# An antibody Fv against an actinomycete minor tail protein

The starting design was an antibody Fv that sat across several strands and adjoining loops of a minor tail protein from Actinomycetes.

Target: MPSRSGGQEWVQTGPLTFSHTLTGANNVYEKVSEVPALTIPFPGVWEISYHARTATYPTANTALWVTTALFKNGGLIPGSEALSGLLTSNVPGTQNTIGQTVTDTFAAGDAVTLHAFRIGQAGTAAVYSNSDGRTTVTAHWVSPT

Starting design: VH: QVQLQESGPGLVKPSETLSLTCTVSGFSLARFAVHWVRQAPGKGLEWLGVIRPKDNTKYNTPFTSRLTISVDTSKNQFSLKLSSVTAADTAVYYCARDIVGYFDHWGQGTLVTVSS VL: EIVLTQSPDFQSVTPKEKVTITCRASQSVQDDLHWYQQKPDQSPKLLIKHASILESGIPSRFSGSGSGTDFTLTINSLEAEDAATYYCQQLKDYPATFGQGTKLEIK

The predicted pose of the binder on its target:
């Protein structure tokens, strides 16, 4: 699983190359399993930033959205959600880069994971990345508490 | 498990209508678009069109007056009809599943020869 | 419509050599450029999606690069089984288009 870190005070997913097609029900987060969990190495206040490339290709004249978010140990981190979407009539689909920055308290060993869901079941939606880091999660340590 | 299979007559006379069926399994036609692509002998790949639910069908410009693509979701099938065929329409015809702009699965293709 | 132009049209190649095929788009497709391999009498097979993402089950000697208008497919240490025709493809906008193809033959 690729990842990079700058010593104990920051960690980052490594360059990632993947395409994750979203197959779940509306509003039901699924883990973007190709993005490895970031393990928080040291307790304290951490700033977590991410960006994710999404793709939405509707098959009908209806909107199709992708929401991304960060989870801490399987629970949604409030304020980490980001949204992209397309209402199309004449184009195949679109790509967007979306993300958020959040600050929260973590214990050593806490796992940060990227999740996504779709809204709209007529079409295909994905989260993906090329080796240039189109989907990346980064954590920076801020303070002890 | 994802499968696409083209079927239809191998020989069609000039000026008649070429009619093909693509049968799919292992995925939903409501969720995934399927495209028709053809390849004349010794030539490259040529996109024909895509079936999407009502009012979202797209055809390649040279074919807009001759091509009809339709779907029967209850049979997991969709059809291609190309009218007024000529020898230039002799080709292997493929159906292919679109993910997000790329075709991850293709049928094995069916050769249609237009010959008088 | 977005025209894709491949180079070269044909290349006679020696096994174990590095092979580079290019695809140029008439306007930017960002990373919506995909590569296929087609062996004689077979349907096309997806190799690379979104310029650089290797499809599952494709050997790691294949790689792709590029963004915008200029794209490259690389075969690092060619195998005899790689003799085939290669196509680039976009669906950034309708109609979907393919490059004219690059045929690789073994010397």
């Amino acid at each position: 699983m690729p990842s990079r870190s700058g010593g104990q005070e920051w960690v980052q997913t490594g360059p990632l190359t993947f395409s994750h097609t979203l197959t779940g029900a509306n509003n039901v987060y699924e883990k973007v399993s190709e993005v490895p969990a970031l393990t928080i190495p040291f307790p304290g206040v951490w700033e977590i930033s991410y960006h994710a490339r999404t793709a939405t290709y509707p098959t009908a004249n209806t909107a199709l959205w992708v929401t991304t978010a960060l989870f801490k140990n399987g629970g949604l981190i409030p304020g980490s959600e980001a949204l992209s979407g397309l209402l199309t009539s004449n184009v195949p689909g679109t790509q967007n880069t979306i993300g958020q920055t959040v600050t929260d308290t973590f214990a050593a060993g806490d796992a940060v994971t990227l999740h996504a869901f779709r809204i709209g079941q007529a079409g295909t939606a994905a989260v993906y990345s090329n080796s240039d880091g189109r989907t990346t999660v980064t954590a920076h340590w801020v303070s002890p508490t | 498990q994802v499968q696409l299979q083209e079927s239809g007559p191998g020989l069609v006379k000039p000026s008649e209508t070429l009619s093909l069926t693509c049968t799919v399994s292992g995925f939903s036609l409501a969720r995934f678009a399927v495209h028709w692509v053809r390849q004349a002998p010794g030539k490259g790949l040529e996109w024909l069109g895509v079936i999407r639910p009502k009012d979202n069908t797209k055809y390649n410009t040279p074919f807009t007056s001759r091509l009809t693509i339709s779907v029967d979701t209850s049979k997991n099938q969709f059809s291609l009809k190309l009218s007024s065929v000529t020898a230039a329409d002799t080709a292997v015809y493929y159906c292919a599943r679109d993910i997000v702009g790329y075709f991850d699965h293709w049928g094995q293709g069916t050769l249609v020869t237009v010959s008088s | 419509e977005i025209v894709l132009t491949q180079s070269p049209d044909f290349q006679s190649v020696t096994p174990k050599e590095k092979v580079t095929i290019t695809c140029r788009a008439s306007q930017s497709v960002q990373d919506d450029l995909h590569w296929y391999q087609q062996k004689p009498d077979q349907s096309p097979k997806l190799l690379i999606k979104h310029a650089s993402i290797l499809e599952s089950g494709i050997p790691s000697r294949f790689s792709g690069s590029g963004s915008g208008t200029d794209f490259t497919l690389t075969i690092n240490s060619l195998e005899a089984e790689d003799a085939a025709t290669y196509y680039c493809q976009q669906l950034k906008d309708y109609p979907a288009t393919f490059g004219q193809g690059t045929k690789l033959e073994i010397k």

All structures and effects on binding described here were computed, not measured. Numbering is sequential along each chain, and residues marked heavy or light belong to the antibody.

Heavy Val100, in CDR-H3, lay against target Ala55, Tyr57 and Thr124, while CDR-H2 met the loop around target Thr59. Light Asp31 formed salt bridges with target Arg53 and Arg134, light His50 and Ile53 leaned on target Tyr128, and light Tyr94 covered target Asn90 to Pro92. Each variant below made one replacement in the template, the best design up to that point.

## CDR-H3 and the light chain's polar contacts

Heavy G101L put a leucine in CDR-H3, where glycine had only grazed target Tyr57. With this swap, the Fv ended up a far weaker predicted binder. It could not be placed reliably on the target, perhaps because the loop had no room for the side chain.

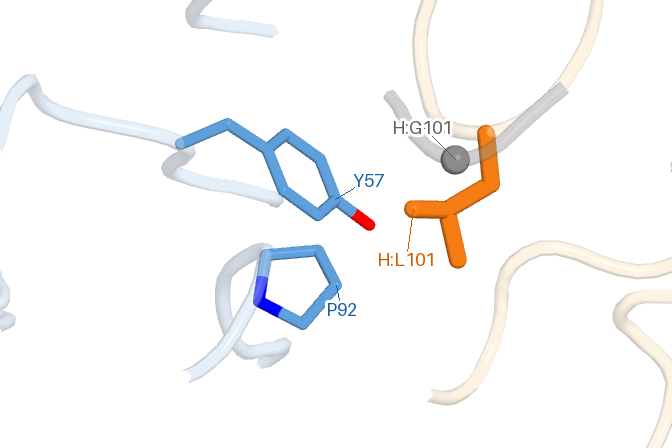
Heavy G101L near target Tyr57 and Pro92, with the old residue in gray, the new one in orange and the target's residues in blue. The close-ups each come from a single predicted structure, whose polar contacts are dashed; the text follows the consensus of the predictions, so the two can differ.

Light S52D changed a CDR-L2 serine that hydrogen-bonded to target Asn130. Predicted affinity was far higher, and this variant became the template. The aspartate kept that bond, settled against Asn130 and added bonds to the side chain and backbone of target Ser131, although light Asp31 lost its own bond to Asn130. A carboxylate reaches farther than a serine hydroxyl and probably suited the donors on this polar loop.

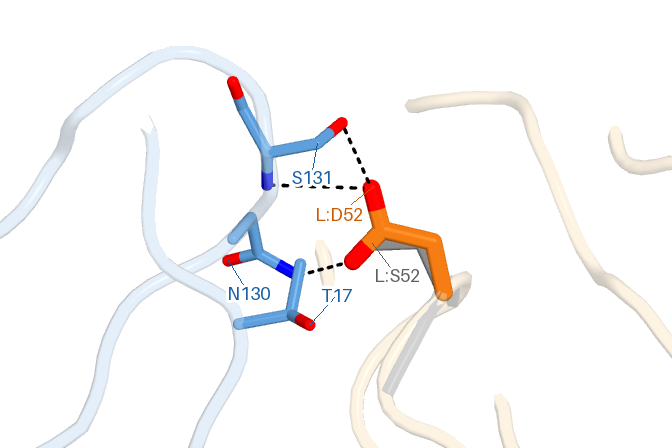
Light S52D with target Thr17, Asn130 and Ser131.

Heavy G101R placed a long, charged side chain at the glycine bordering target Tyr57. When it was introduced, the modelled complex was far weaker. No dependable binding geometry emerged, so crowding could only be suspected.

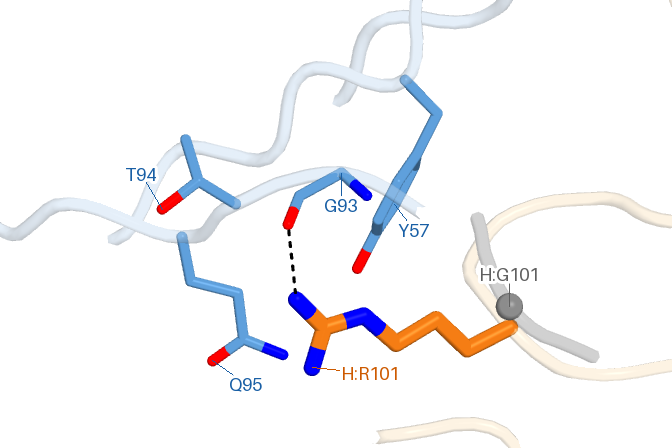
Heavy G101R with target Tyr57, Gly93, Thr94 and Gln95.

Light D32N neutralized a CDR-L1 aspartate that hydrogen-bonded to target Gln95. In the template, it produced a gain in predicted binding and was carried forward alongside light S52D. Asparagine bonded to the same glutamine, so the contacts did not explain the gain. A neutral amide may simply have cost less to remove from water.

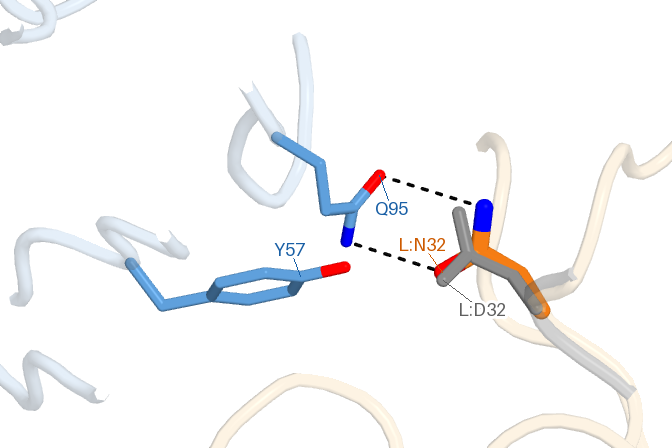
Light D32N with target Tyr57 and Gln95.

Heavy G101Y set an aromatic ring where glycine skimmed target Tyr57. The swap left a much weaker binder in the prediction. The tyrosine lay against target Tyr57, Pro92, Gly93 and Gln95 and bonded to the backbone of Thr94. Other contacts formed too, but heavy Ala30, Pro53 and Lys58 lost their links to target Thr59, Ala60 and Asn90, respectively. Fitting the ring in apparently shifted the heavy chain at a cost the added contacts did not repay.

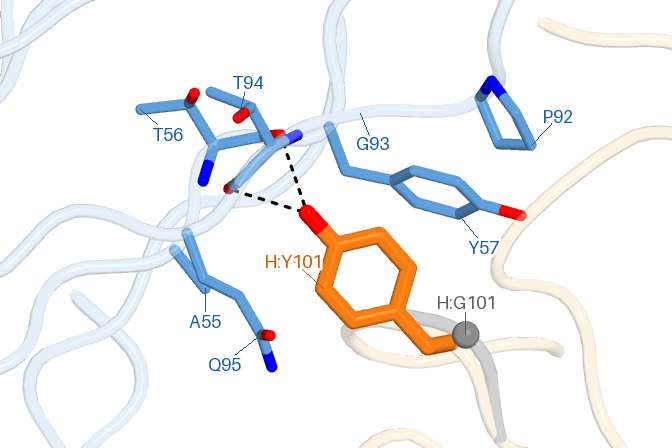
Heavy G101Y with target Tyr57 and the stretch from Pro92 to Gln95.

## Acidic side chains in CDR-L3 and CDR-L1

Light D93E lengthened an aspartate that brushed target Val91 and Pro92. Computed affinity was similar to that of the template, which stayed unchanged. Glutamate made only glancing contact with Pro92, suggesting that neither acid contributed much here.

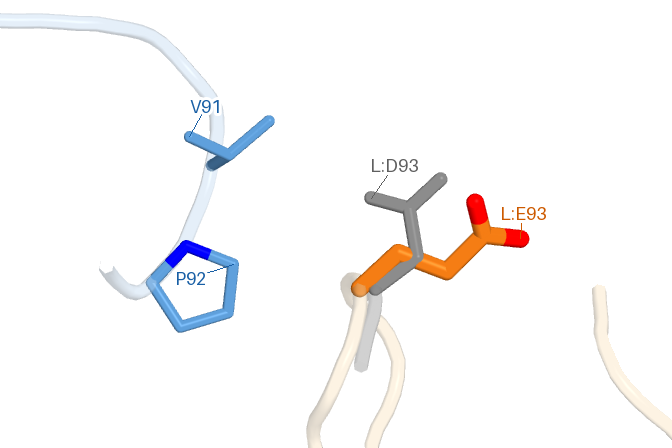
Light D93E beside target Val91 and Pro92.

Light D31E extended the acid that paired with target Arg53 and Arg134 and both touched and hydrogen-bonded to Tyr128. With it in place, the modelled complex was about as tight as before, and aspartate stayed. Glutamate reproduced all those interactions, so charge seemed to matter more than length.

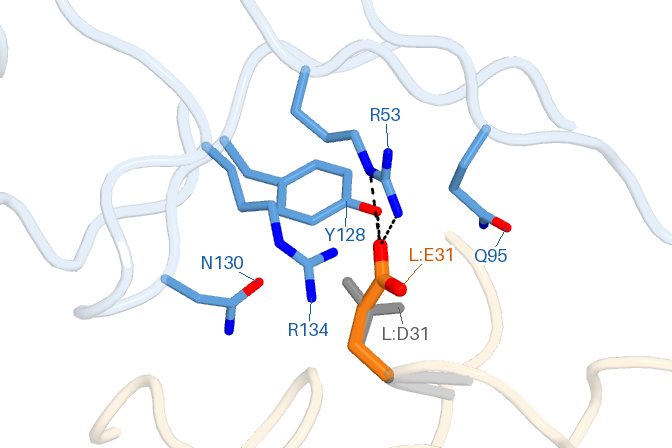
Light D31E with target Arg53, Tyr128 and Arg134.

## Around target Thr59 and Tyr128

Heavy P53S replaced a CDR-H2 proline resting on target Thr59 and Ala60. It produced essentially no net change in predicted binding and was not kept. Serine scarcely reached either residue, and the salt bridge from light Asp31 to target Arg53 was among the contacts lost. New bonds from heavy Ala30 and Arg31 to the target backbone may have compensated.

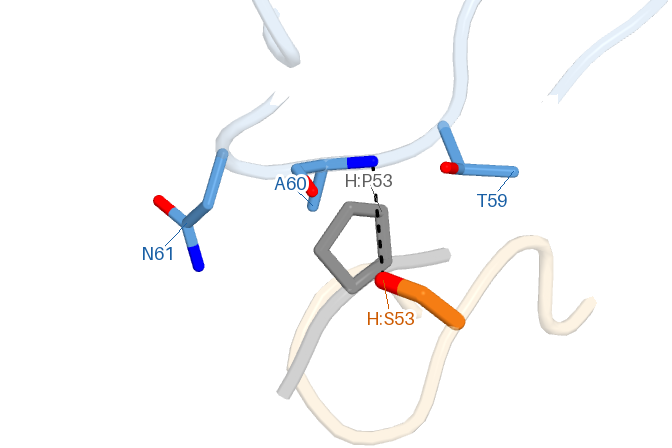
Heavy P53S with target Thr59, Ala60 and Asn61.

Light I53L moved the branch point of a side chain nestled against target Phe18 and Tyr128. With leucine swapped in, the Fv was predicted to bind more weakly. Leucine met target Thr17 instead of the aromatic pair, and light Asp52 lost its bond to the backbone of target Ser131. This patch seemed to depend on shape as well as hydrophobicity.

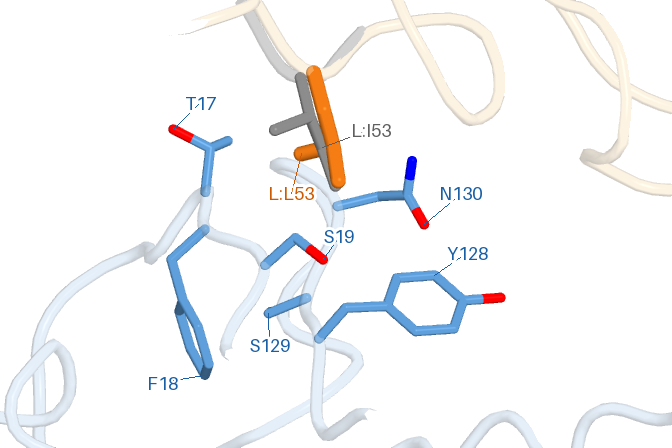
Light I53L with target Thr17, Phe18 and Tyr128.

Light D31Y removed the acid that bridged target Arg53 and Arg134 beside Tyr128. The variant's computed affinity was lower than the template's. Tyrosine lay against target Asn130 and Arg134 and hydrogen-bonded to Asp132 and Arg134. These neutral interactions probably could not make up for the salt bridges and the hold on Tyr128.

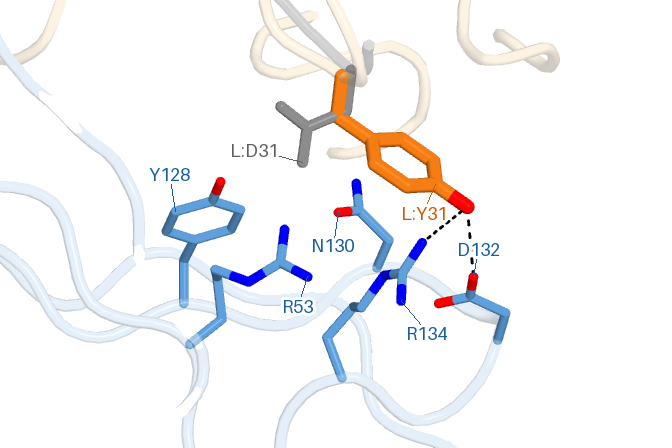
Light D31Y with target Arg53, Tyr128, Asn130, Asp132 and Arg134.

## The heavy chain along target Tyr57 to Ala60 and Ser89

Heavy N56Q lengthened a CDR-H2 amide that only just reached target Ser89. When it was introduced, the predicted strength of the complex was little different, and the template stood. Glutamine found no lasting partner, as might be expected at the rim of an interface.

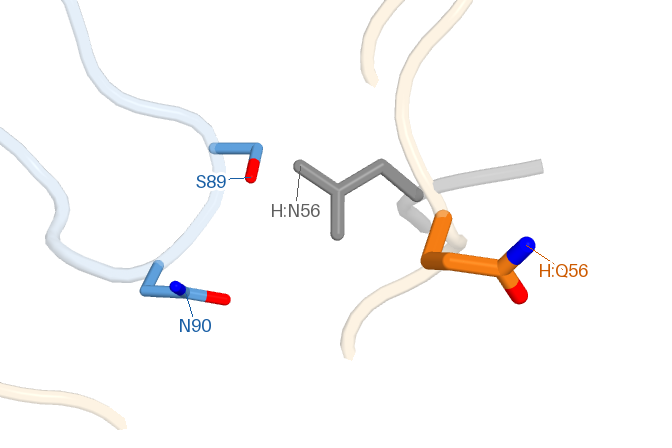
Heavy N56Q near target Ser89 and Asn90.

Heavy G101L, at the glycine next to target Tyr57, was then made in the template carrying both light-chain replacements. There it produced a large loss in predicted binding. Leucine contacted target Tyr57 and Pro92, but heavy Ala30, Arg52 and Pro53 gave up contacts along target Pro58 to Ala60. Since leucine, arginine and tyrosine all fared badly, the position probably needed glycine's small size or its backbone freedom.

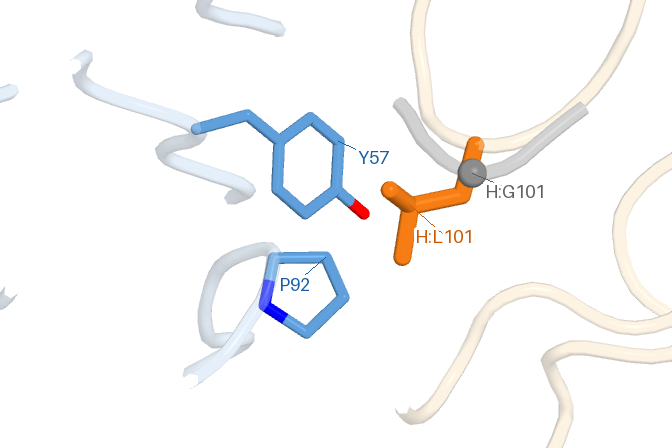
Heavy G101L with target Tyr57 and Pro92.

Heavy A33T enlarged a CDR-H1 alanine in faint contact with target Thr59. The Fv ended up a weaker predicted binder. Threonine made no persistent contact, heavy Ala30 lost its backbone bond to Thr59, and the CDR-H2 contacts rearranged. The branched side chain may have nudged its neighbors while adding nothing itself.

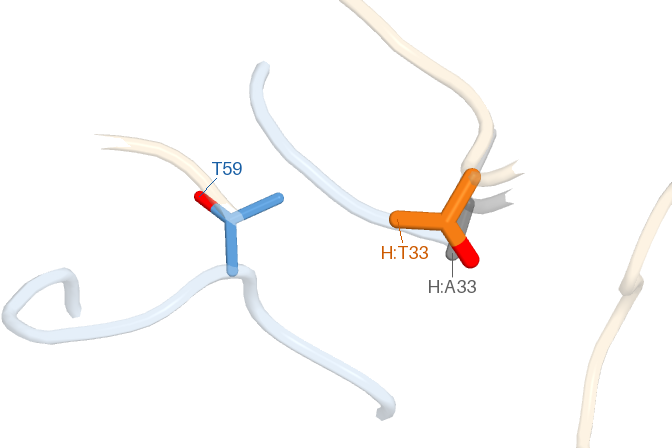
Heavy A33T beside target Thr59.

## CDR-H2, CDR-L3 and the loops bearing target Thr59 and Pro92

Heavy R52L replaced an arginine that hydrogen-bonded to the backbone of target Pro58. Predicted affinity fell below the template's. Leucine rested on target Thr59 without a hydrogen bond, and both heavy Lys58 and light Tyr94 lost contacts with target Asn90. Nonpolar contact alone seemed a poor substitute for a polar link to the backbone.

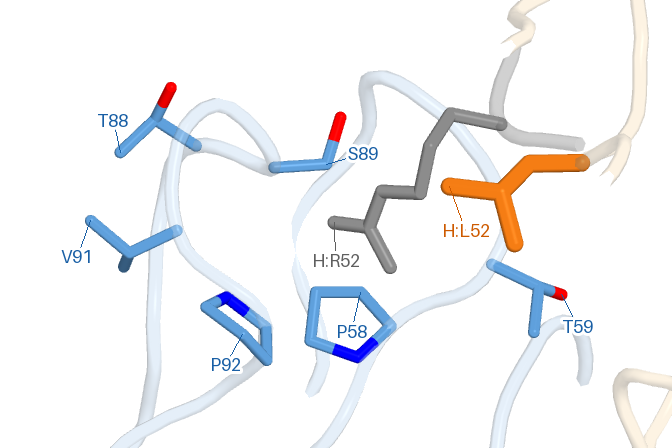
Heavy R52L with target Pro58, Thr59, Ser89 and Val91.

Heavy R52D reversed the charge of that same arginine, the partner of target Pro58. When it was introduced, the modelled complex was tighter, and it became the template. Aspartate lay against target Thr59 and bonded to the backbone of Ala60. Heavy Lys54 now reached target Thr59 and Ala122, and heavy Asn56 reached Ala60, though some other heavy-chain contacts were lost. Leucine had also removed the positive charge, so the likelier benefit was a short side chain that let CDR-H2 approach while still bonding to the backbone.

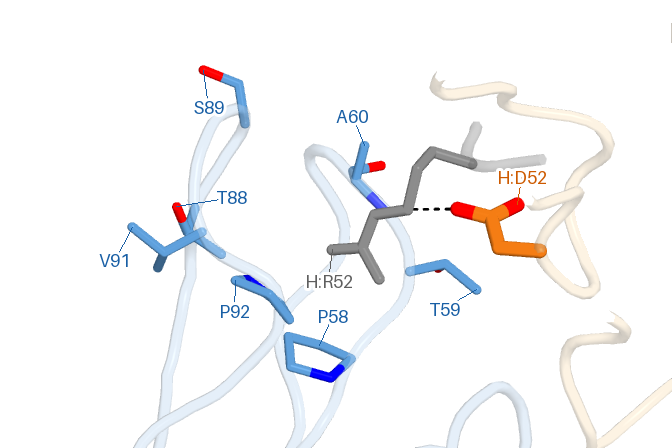
Heavy R52D with target Pro58, Thr59, Ala60 and Ser89.

Light Y94F took the hydroxyl off the ring spanning target Asn90, Val91 and Pro92. In the new template, it produced a loss in predicted binding. Phenylalanine held Val91 and Pro92 but not Asn90, suggesting that the hydroxyl extended the ring's reach to that polar residue.

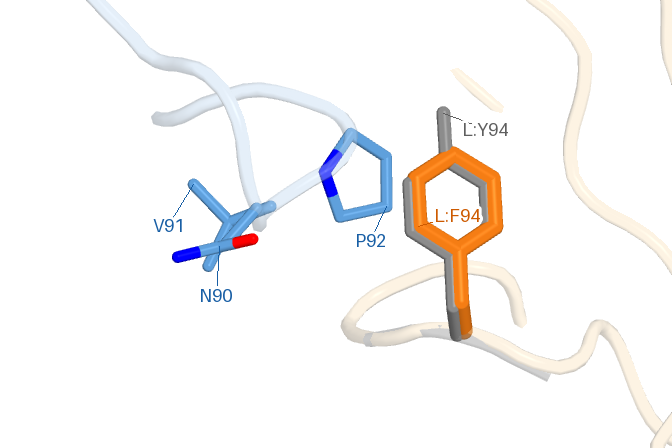
Light Y94F with target Asn90, Val91 and Pro92.

## The whole interface

The best design combined light S52D, light D32N and heavy R52D, and was predicted to bind far better than the start, with a confidently modelled interface.

Final design: VH: QVQLQESGPGLVKPSETLSLTCTVSGFSLARFAVHWVRQAPGKGLEWLGVIDPKDNTKYNTPFTSRLTISVDTSKNQFSLKLSSVTAADTAVYYCARDIVGYFDHWGQGTLVTVSS VL: EIVLTQSPDFQSVTPKEKVTITCRASQSVQDNLHWYQQKPDQSPKLLIKHADILESGIPSRFSGSGSGTDFTLTINSLEAEDAATYYCQQLKDYPATFGQGTKLEIK

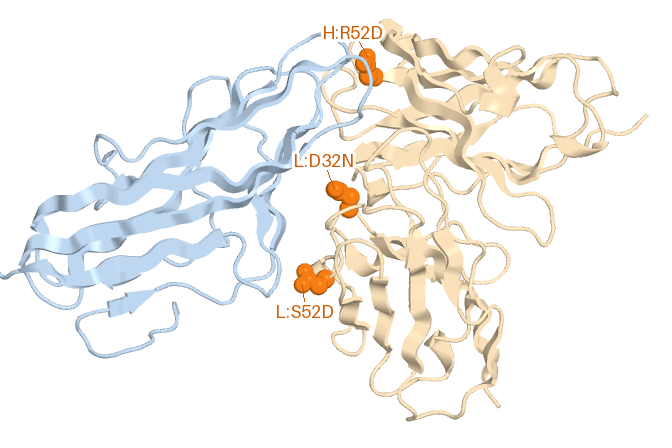
The final complex, with the target in pale blue, the Fv in pale orange and the side chains that differ from the start as orange spheres.

On the light chain, the predictions favored an acid of either length at 31, facing target Arg53, and aspartate at 52 for target Asn130 and Ser131. They preferred a neutral amide at light 32 opposite target Gln95, isoleucine at light 53 on target Phe18 and Tyr128, and tyrosine at light 94 across target Asn90 to Pro92.

On the heavy chain, they favored a short, hydrogen-bonding acid at 52 beside target Thr59 and Ala60. Heavy Arg31 and Val100 also carried much of the contact, though neither was varied. The changes to avoid, by these predictions, were trading light Asp31 or the polar residue at heavy 52 for an uncharged, largely hydrophobic side chain, reshaping light Ile53 or Tyr94, and adding bulk at heavy Ala33 or, above all, heavy Gly101.